# Mutations in a minibinder against thioredoxin

The target is thioredoxin.

Target sequence: MGKYIDLNKNNIKENIQEGVVLVDFWAPWCGPCRMLAPAIDQLAEEFENKAKICKVNTEEEPDLTSEYQVRSIPTILFFKNGEIVDQMIGATTKAKLEEKLNSLL

Starting binder: SREREIESYPEFMAGLIRAGDVTVDELVEVGMKMQADMGEWFPDVTIEEFRRRLLKRLEEVEDPDARREALRRAEEFLKELDKELKRKQ

Backbone model:
């Protein structure tokens, strides 16, 4: 299993402050989110020591979901040094996620 | 609901097809993962039912040129997906 980090309101700030961070906002009932889950696992493994791969369960973290203005899932936010630098809303692929991560390194 | 969850698969694929920045090979890769997830959670839903839902959704695209192109890409995707699914059997 890849080593993504589960984020909540208590640990999100410390995890997004430095470097390149991908945050996947998802929910268990969301089929497309489940389809992307293996890609997120693979990216966490492949980008170990290059980028931090994180997930937010929107069912457990409604306040974080609202704070980052996530209105549909899946939504992927890309951070660089604490700033949101890109996002992908809805349909995406591992290849597109990988390309974006590499461009931000 | 079960129906909403089943519809999420063609909805997702339609989004990729309409975006236009994803190659057919990439669509097939995603389609294979979609089939695995759909087969696990909804084993009674057939690939033919998925095809029907996908095409119906793309036929709702209002712009005729965009609709025509989306349907063209969908048929190419479905043809290649079918080939890949049969190769894995």
């Amino acid at each position: 299993m890849g080593k993504y980090i589960d984020l909540n309101k208590n640990n999100i700030k410390e995890n997004i402050q430095e470097g390149v961070v991908l945050v996947d906002f998802w929910a268990p009932w969301c089929g497309p989110c489940r389809m992307l889950a293996p890609a997120i696992d693979q990216l966490a493994e492949e980008f170990e020591n290059k980028a931090k791969i994180c997930k937010v369960n929107t069912e457990e973290e409604p306040d974080l979901t609202s704070e980052y203005q996530v209105r549909s899932i899946p939504t992927i936010l890309f951070f660089k040094n604490g700033e949101i630098v890109d996002q992908m809303i809805g349909a995406t692929t591992k290849a597109k996620l990988e390309e974006k991560l590499n461009s931000l390194l | 609901s079960r129906e909403r969850e089943i519809e999420s698969y063609p909805e997702f694929m339609a989004g990729l097809i309409r975006a236009g920045d994803v190659t057919v090979d990439e669509l097939v890769e995603v389609g294979m993962k979609m089939q695995a997830d759909m087969g696990e959670w909804f084993p009674d839903v057939t690939i033919e039912e998925f095809r029907r839902r996908l095409l119906k959704r793309l036929e709702e695209v209002e712009d005729p040129d965009a609709r025509r192109e989306a349907l063209r890409r969908a048929e190419e995707f479905l043809k290649e997906l079918d080939k890949e699914l049969k190769r894995k059997q």

The structures and binding changes described here come from computed predictions of each variant's interface, not from measurements.

## Round 1: L to V at position 16

Changing L to V at position 16 of the starting binder is expected to reduce affinity. L16, in helix 1, rests against the target's loop residues A91 and T92, and with V there the binder has no reliable predicted placement. V is also hydrophobic, but it is shorter and less suited to a helix, so it may fail to reach the loop. The starting design remains the running best.

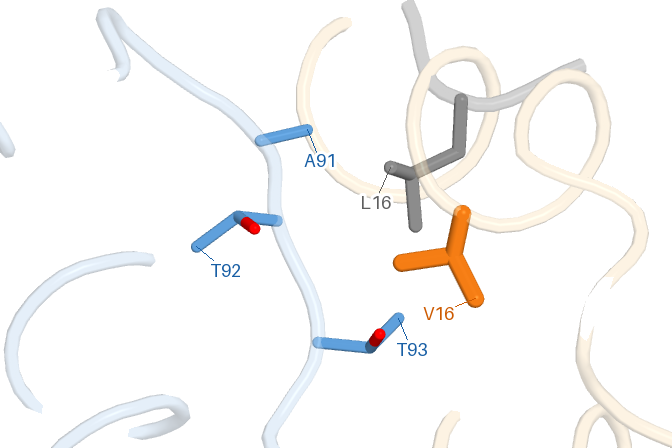
L to V at position 16, with the old side chain in gray, the new one in orange and target residues A91, T92 and T93 in blue. Dashes in these pictures mark polar contacts in a single prediction; some don't hold up in repeat predictions, and the text doesn't count them.

## Round 2: W to H at position 41

With W to H at position 41, in helix 2, predicted affinity stays about the same. The smaller ring lies against the target's R34 as W did, and the binder's D37 gains a packing contact with that same residue. The full bulk of W seems unnecessary here, but the mutation is not kept.

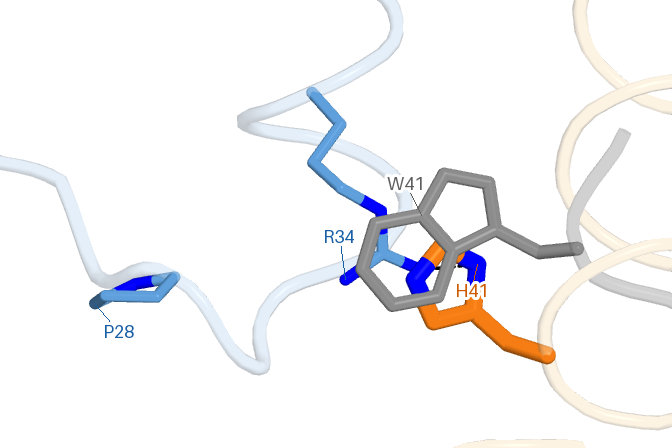
W to H at position 41, beside target residues P28 and R34.

## Round 3: W to Y at position 41

The mutation W to Y at position 41 is expected to enhance affinity. Both rings pack against the target's R34, a common pairing because an aromatic face suits the flat, charged end of an R side chain. Y may fit somewhat better, although the contacts do not explain its advantage over W and H. This variant becomes the running best.

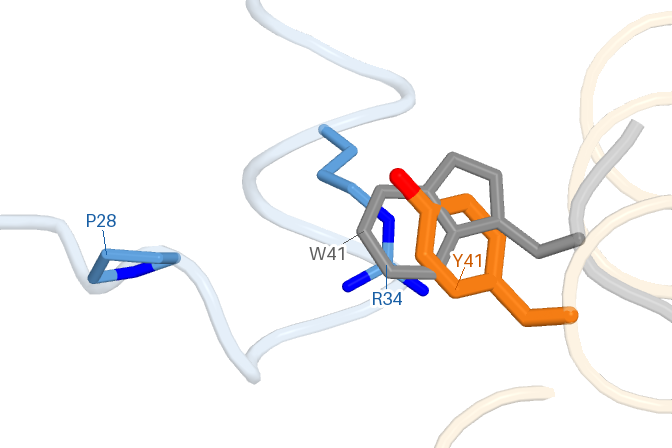
W to Y at position 41, with the target's P28 and R34.

## Round 4: K to Q at position 33, M to F at position 34, D to A at position 37

Three mutations in helix 2, K to Q at position 33, M to F at position 34 and D to A at position 37, are together expected to reduce affinity sharply. In the running best, binder K33 grazes the target's M35, binder M34 packs against it, and binder D37 both packs and forms a salt bridge with target R34. The variant cannot be placed with confidence. Losing the charge pair or crowding the target's M35 could each contribute, and the set is dropped.

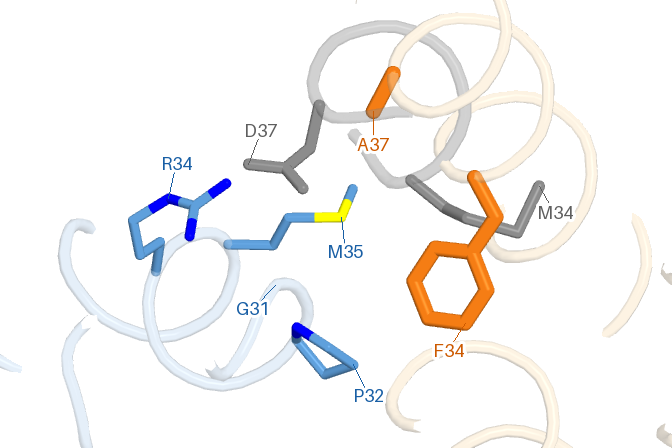
M to F at position 34 and D to A at position 37, near target residues G31, P32, R34 and M35.

## Round 5: D to E at position 82

Little change in affinity is expected from D to E at position 82. This site in helix 4 makes no lasting contact with the target before or after, and the mutation preserves the negative charge. The running best keeps D82.

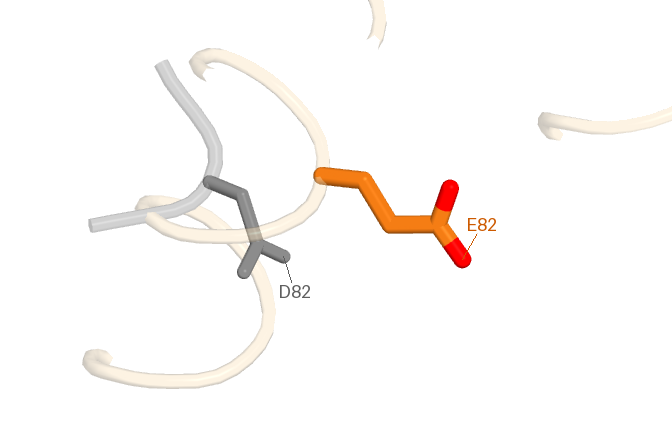
D to E at position 82, with no target residue near enough to show.

## Round 6: L to H at position 16

A large reduction in affinity is expected from L to H at position 16. In the running best, this helix 1 residue covers the target's A91, T92 and T93, whereas the H variant has no dependable bound position. A rigid, polar ring is probably a poor substitute against this loop. Taken with the V result, this suggests that both reach and nonpolar character matter, and L16 stays.

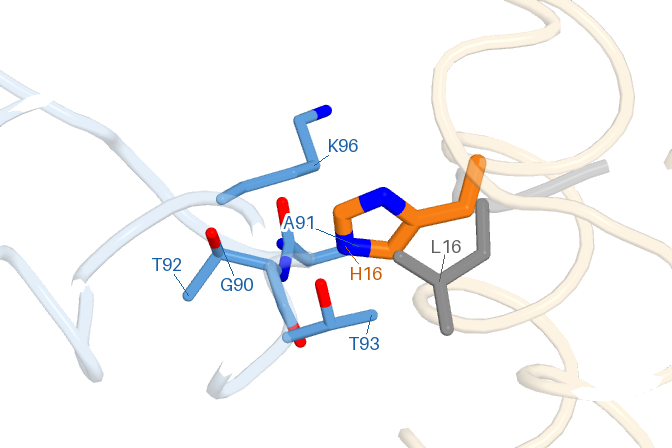
L to H at position 16, overlaid on the earlier design's pose near target residues A91, T92 and T93.

## Round 7: A to P at position 19, K to L at position 33, A to K at position 66

Combining A to P at position 19, K to L at position 33 and A to K at position 66 is expected to enhance affinity. In a binder loop, A19 brushes the target's K96, while P19 has no consistent contact. Position 33 in helix 2 only skims target M35 either way, and position 66 in helix 4 has no regular partner on the target. These contacts neither explain the gain nor single out a mutation. All three enter the running best.

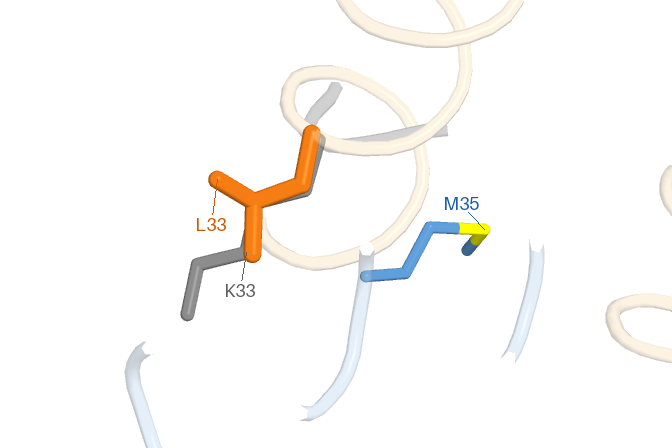
K to L at position 33, next to the target's M35.

## Round 8: Y to L at position 9, F to W at position 12, Y to Q at position 41

Together, Y to L at position 9, F to W at position 12 and Y to Q at position 41 are expected to reduce affinity greatly. In helix 1, Y9 lies against target G31 and M35 and hydrogen bonds to R34, while F12 nestles among target P32, M35, L36, G90 and A91. The binder's Y41 also meets target R34. The variant's placement is uncertain, plausibly because two rings are removed and a third is enlarged. None of the mutations is kept.

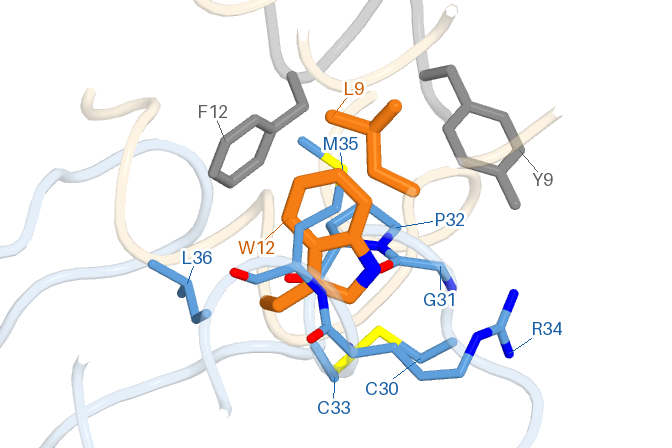
F to W at position 12 and Y to L at position 9, superimposed on the earlier pose with target residues G31, P32, R34, M35 and L36.

## Round 9: R to K at position 67, E to L at position 75, L to R at position 85

Predicted affinity falls steeply with R to K at position 67, E to L at position 75 and L to R at position 85. All three sit in helix 4 and have no persistent target contact in the running best, yet the variant yields no trustworthy complex. An effect on the binder's own fold is possible, but the contacts offer no explanation. The running best is unchanged.

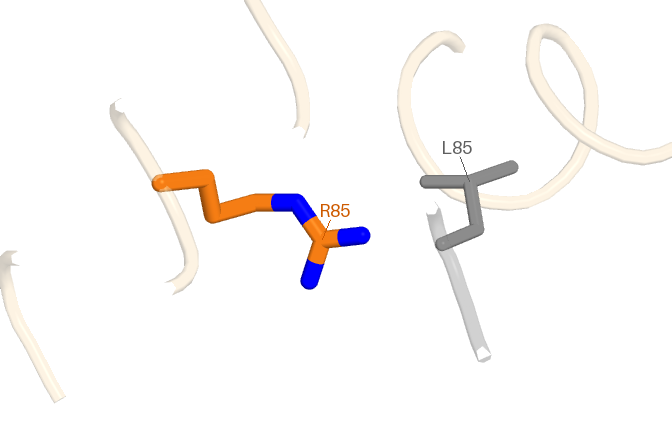
L to R at position 85, overlaid on the earlier pose, with no target residue close enough to draw.

## Round 10: F to K at position 12, D to W at position 21, D to W at position 37

The set of F to K at position 12, D to W at position 21 and D to W at position 37 is expected to reduce affinity by a wide margin. It puts a charge where the binder's F12 meets a largely nonpolar patch. It also removes the acids of two salt bridges, from binder loop residue D21 to target K96 and from binder D37 to target R34. Any of these could explain why no clear binding mode emerges, and the set is discarded.

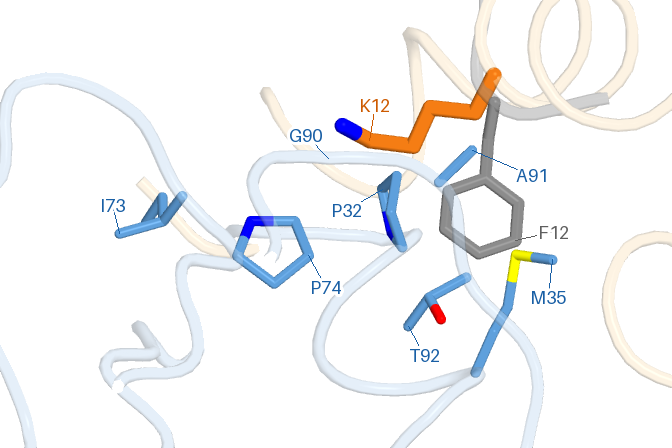
F to K at position 12, placed on the earlier pose among target residues including P32, M35, G90 and A91.

## Round 11: R to E at position 52

Switching R to E at position 52 is expected to leave affinity essentially unchanged. Neither side chain at this helix 3 site keeps in touch with the target, which may be why a full charge reversal is tolerated. R52 remains in the running best.

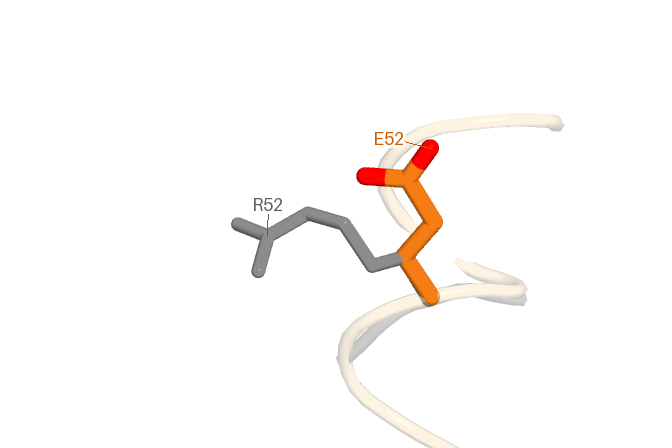
R to E at position 52, with no target residue within drawing range.

## Round 12: S to A at position 8, F to I at position 12, D to T at position 37

Affinity is expected to be much reduced by S to A at position 8, F to I at position 12 and D to T at position 37. Beforehand, binder S8 touches target P32, F12 spans the patch around target P32 and M35, and D37 pairs with target R34. Afterward, the binder has no convincing placement. The missing ring and the missing charge are both plausible causes, but this round cannot separate them. The running best stands.

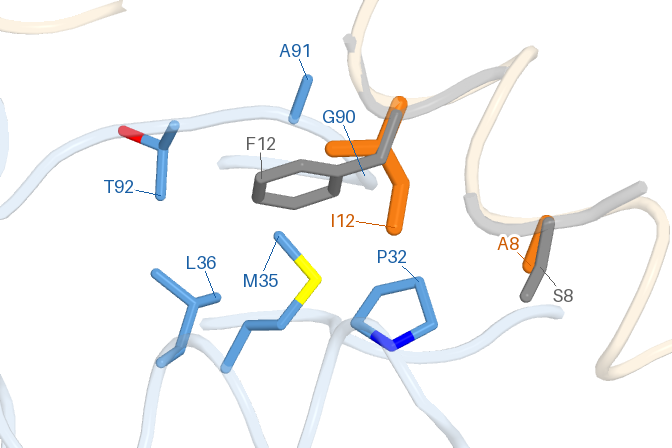
F to I at position 12 and S to A at position 8, overlaid on the earlier pose by target residues P32, M35, L36 and A91.

## Round 13: V to F at position 30

Changing V to F at position 30, in helix 2, is expected to enhance affinity. V30 scarcely reaches the target's M35, whereas F30 packs against M35, L36 and T93. The larger ring appears to fill space between the target's helix and its neighboring loop. Two contacts are lost elsewhere, binder F12 with target G90 and binder L16 with target T93, but the trade seems favorable. F30 joins the running best.

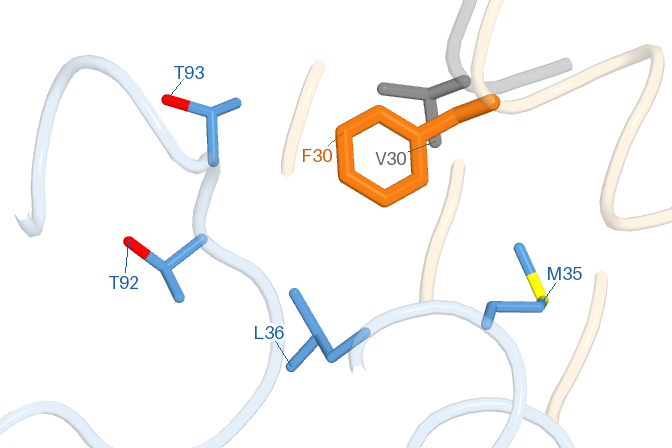
V to F at position 30, with target residues M35, L36, T92 and T93.

## Round 14: E to D at position 59

The mutation E to D at position 59 is expected to reduce affinity severely. E59, in helix 3, has no sustained contact with the target, yet the D variant cannot be positioned reliably. The contacts do not account for this. D is less favorable in helices than E, so an effect on the binder's shape is conceivable. E59 is retained.

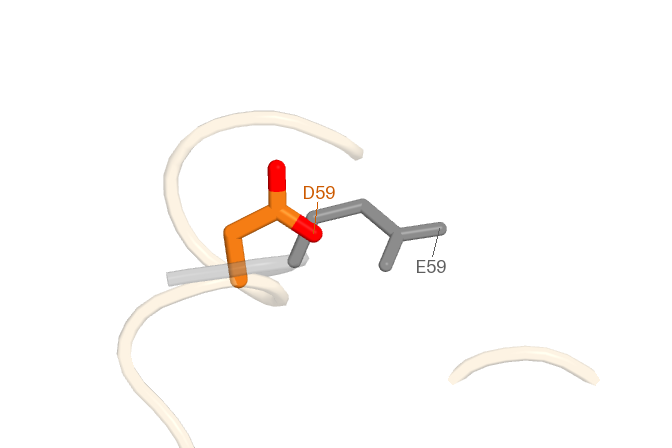
E to D at position 59, superimposed on the earlier pose, with no target residue near enough to appear.

## Round 15: L to R at position 33

Reduced affinity is expected from L to R at position 33. L33 in helix 2 only brushes the target's M35, while R33 forms a hydrogen bond to its backbone. However, binder F30 no longer packs against target L36, nor binder D37 against target R34. The new bond apparently does not make up for the lost packing, so the running best keeps L33.

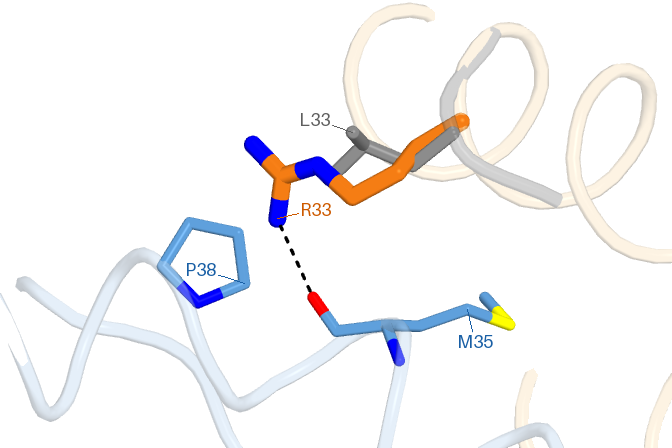
L to R at position 33, beside the target's M35 and P38.

## Round 16: M to R at position 13, D to H at position 21, F to M at position 30

Made together, M to R at position 13, D to H at position 21 and F to M at position 30 are expected to reduce affinity drastically. Binder M13, in helix 1, makes only glancing contact with target M35, D21 pairs with target K96, and F30 covers target M35, L36 and T93. No well-defined complex is predicted for the variant. The added charge, the lost acid and the lost ring could all play a part, and none of the mutations carries forward.

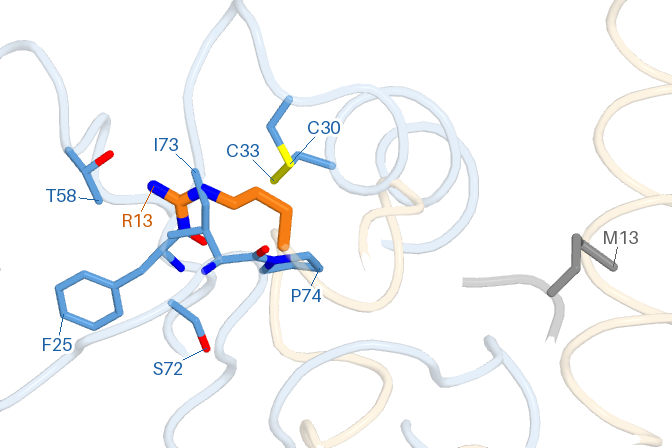
M to R at position 13, laid over the earlier pose, with target residues including C30, C33, I73 and P74.

## Round 17: F to I at position 12

On its own, F to I at position 12 is expected to reduce affinity strongly. The binder's F12 contacts target P32, M35, L36 and A91, and with I its placement becomes unreliable. Hydrophobicity alone seems insufficient, probably because a small branched side chain cannot cover the same surface as a broad ring. This mutation may have been enough to cause the loss in round 12. F12 stays.

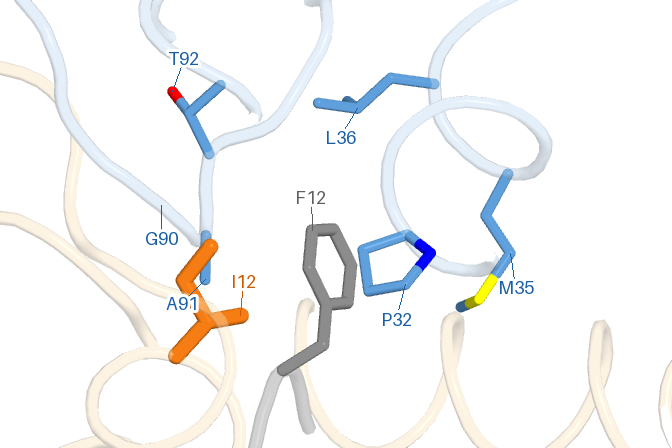
F to I at position 12, set on the earlier pose with target residues P32, M35, L36 and A91.

## Round 18: M to F at position 34

With M to F at position 34, affinity is expected to be far lower. Both side chains at this helix 2 site pack against the target's M35, so the contacts do not reveal the cause. A rigid ring may fit poorly where flexible M can adapt. The mutation may also have contributed in round 4, although that binder still had V30. The running best keeps M34.

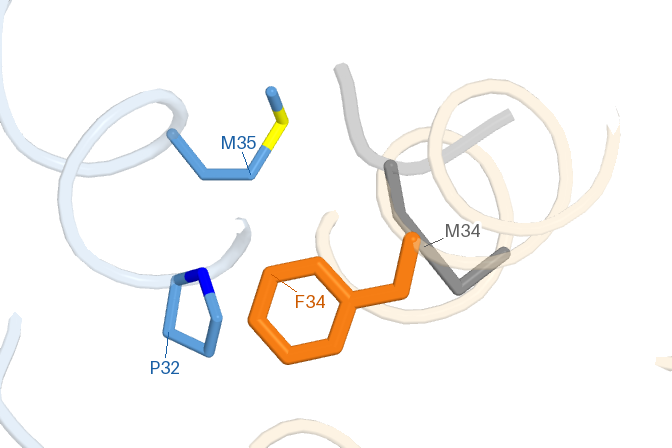
M to F at position 34, near target residues P32 and M35.

## The final design

The best design overall comes from round 13 and is expected to have much higher affinity than the start. It carries W to Y at position 41, A to P at position 19, K to L at position 33, A to K at position 66 and V to F at position 30. Its interface is predicted with confidence.

Final binder: SREREIESYPEFMAGLIRPGDVTVDELVEFGMLMQADMGEYFPDVTIEEFRRRLLKRLEEVEDPDKRREALRRAEEFLKELDKELKRKQ

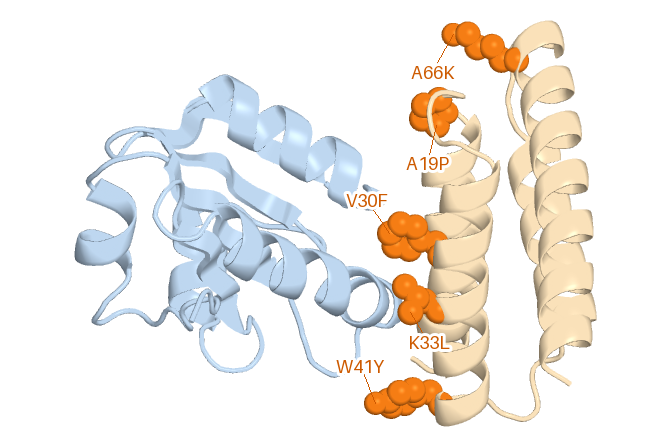
The whole final complex, with the target in pale blue, the binder in pale orange and side chains that differ from the start as orange spheres.

## What thioredoxin wants from a binder

The predictions favor well-fitted nonpolar side chains over the target's P32, M35 and L36 and the adjacent loop from A91 to T93. On the binder, that means aromatic F at positions 12 and 30, L at position 16 and flexible M at position 34. Binder S8 and V22 add contacts with target P32 and T93, respectively.

Around the target's R34, the favored design has Y at position 41, a hydrogen bond from Y9 and a salt bridge from D37. A second binder acid, D21, pairs with target K96. The case for Y9, D21 and D37 is less direct, since they are only mutated in combinations.

The predictions argue against V or H at binder position 16, I at position 12, F at position 34 and R in place of L at position 33. They also suggest care away from the interface, where some mutations are neutral but one as mild as E to D at position 59 brings a large predicted loss.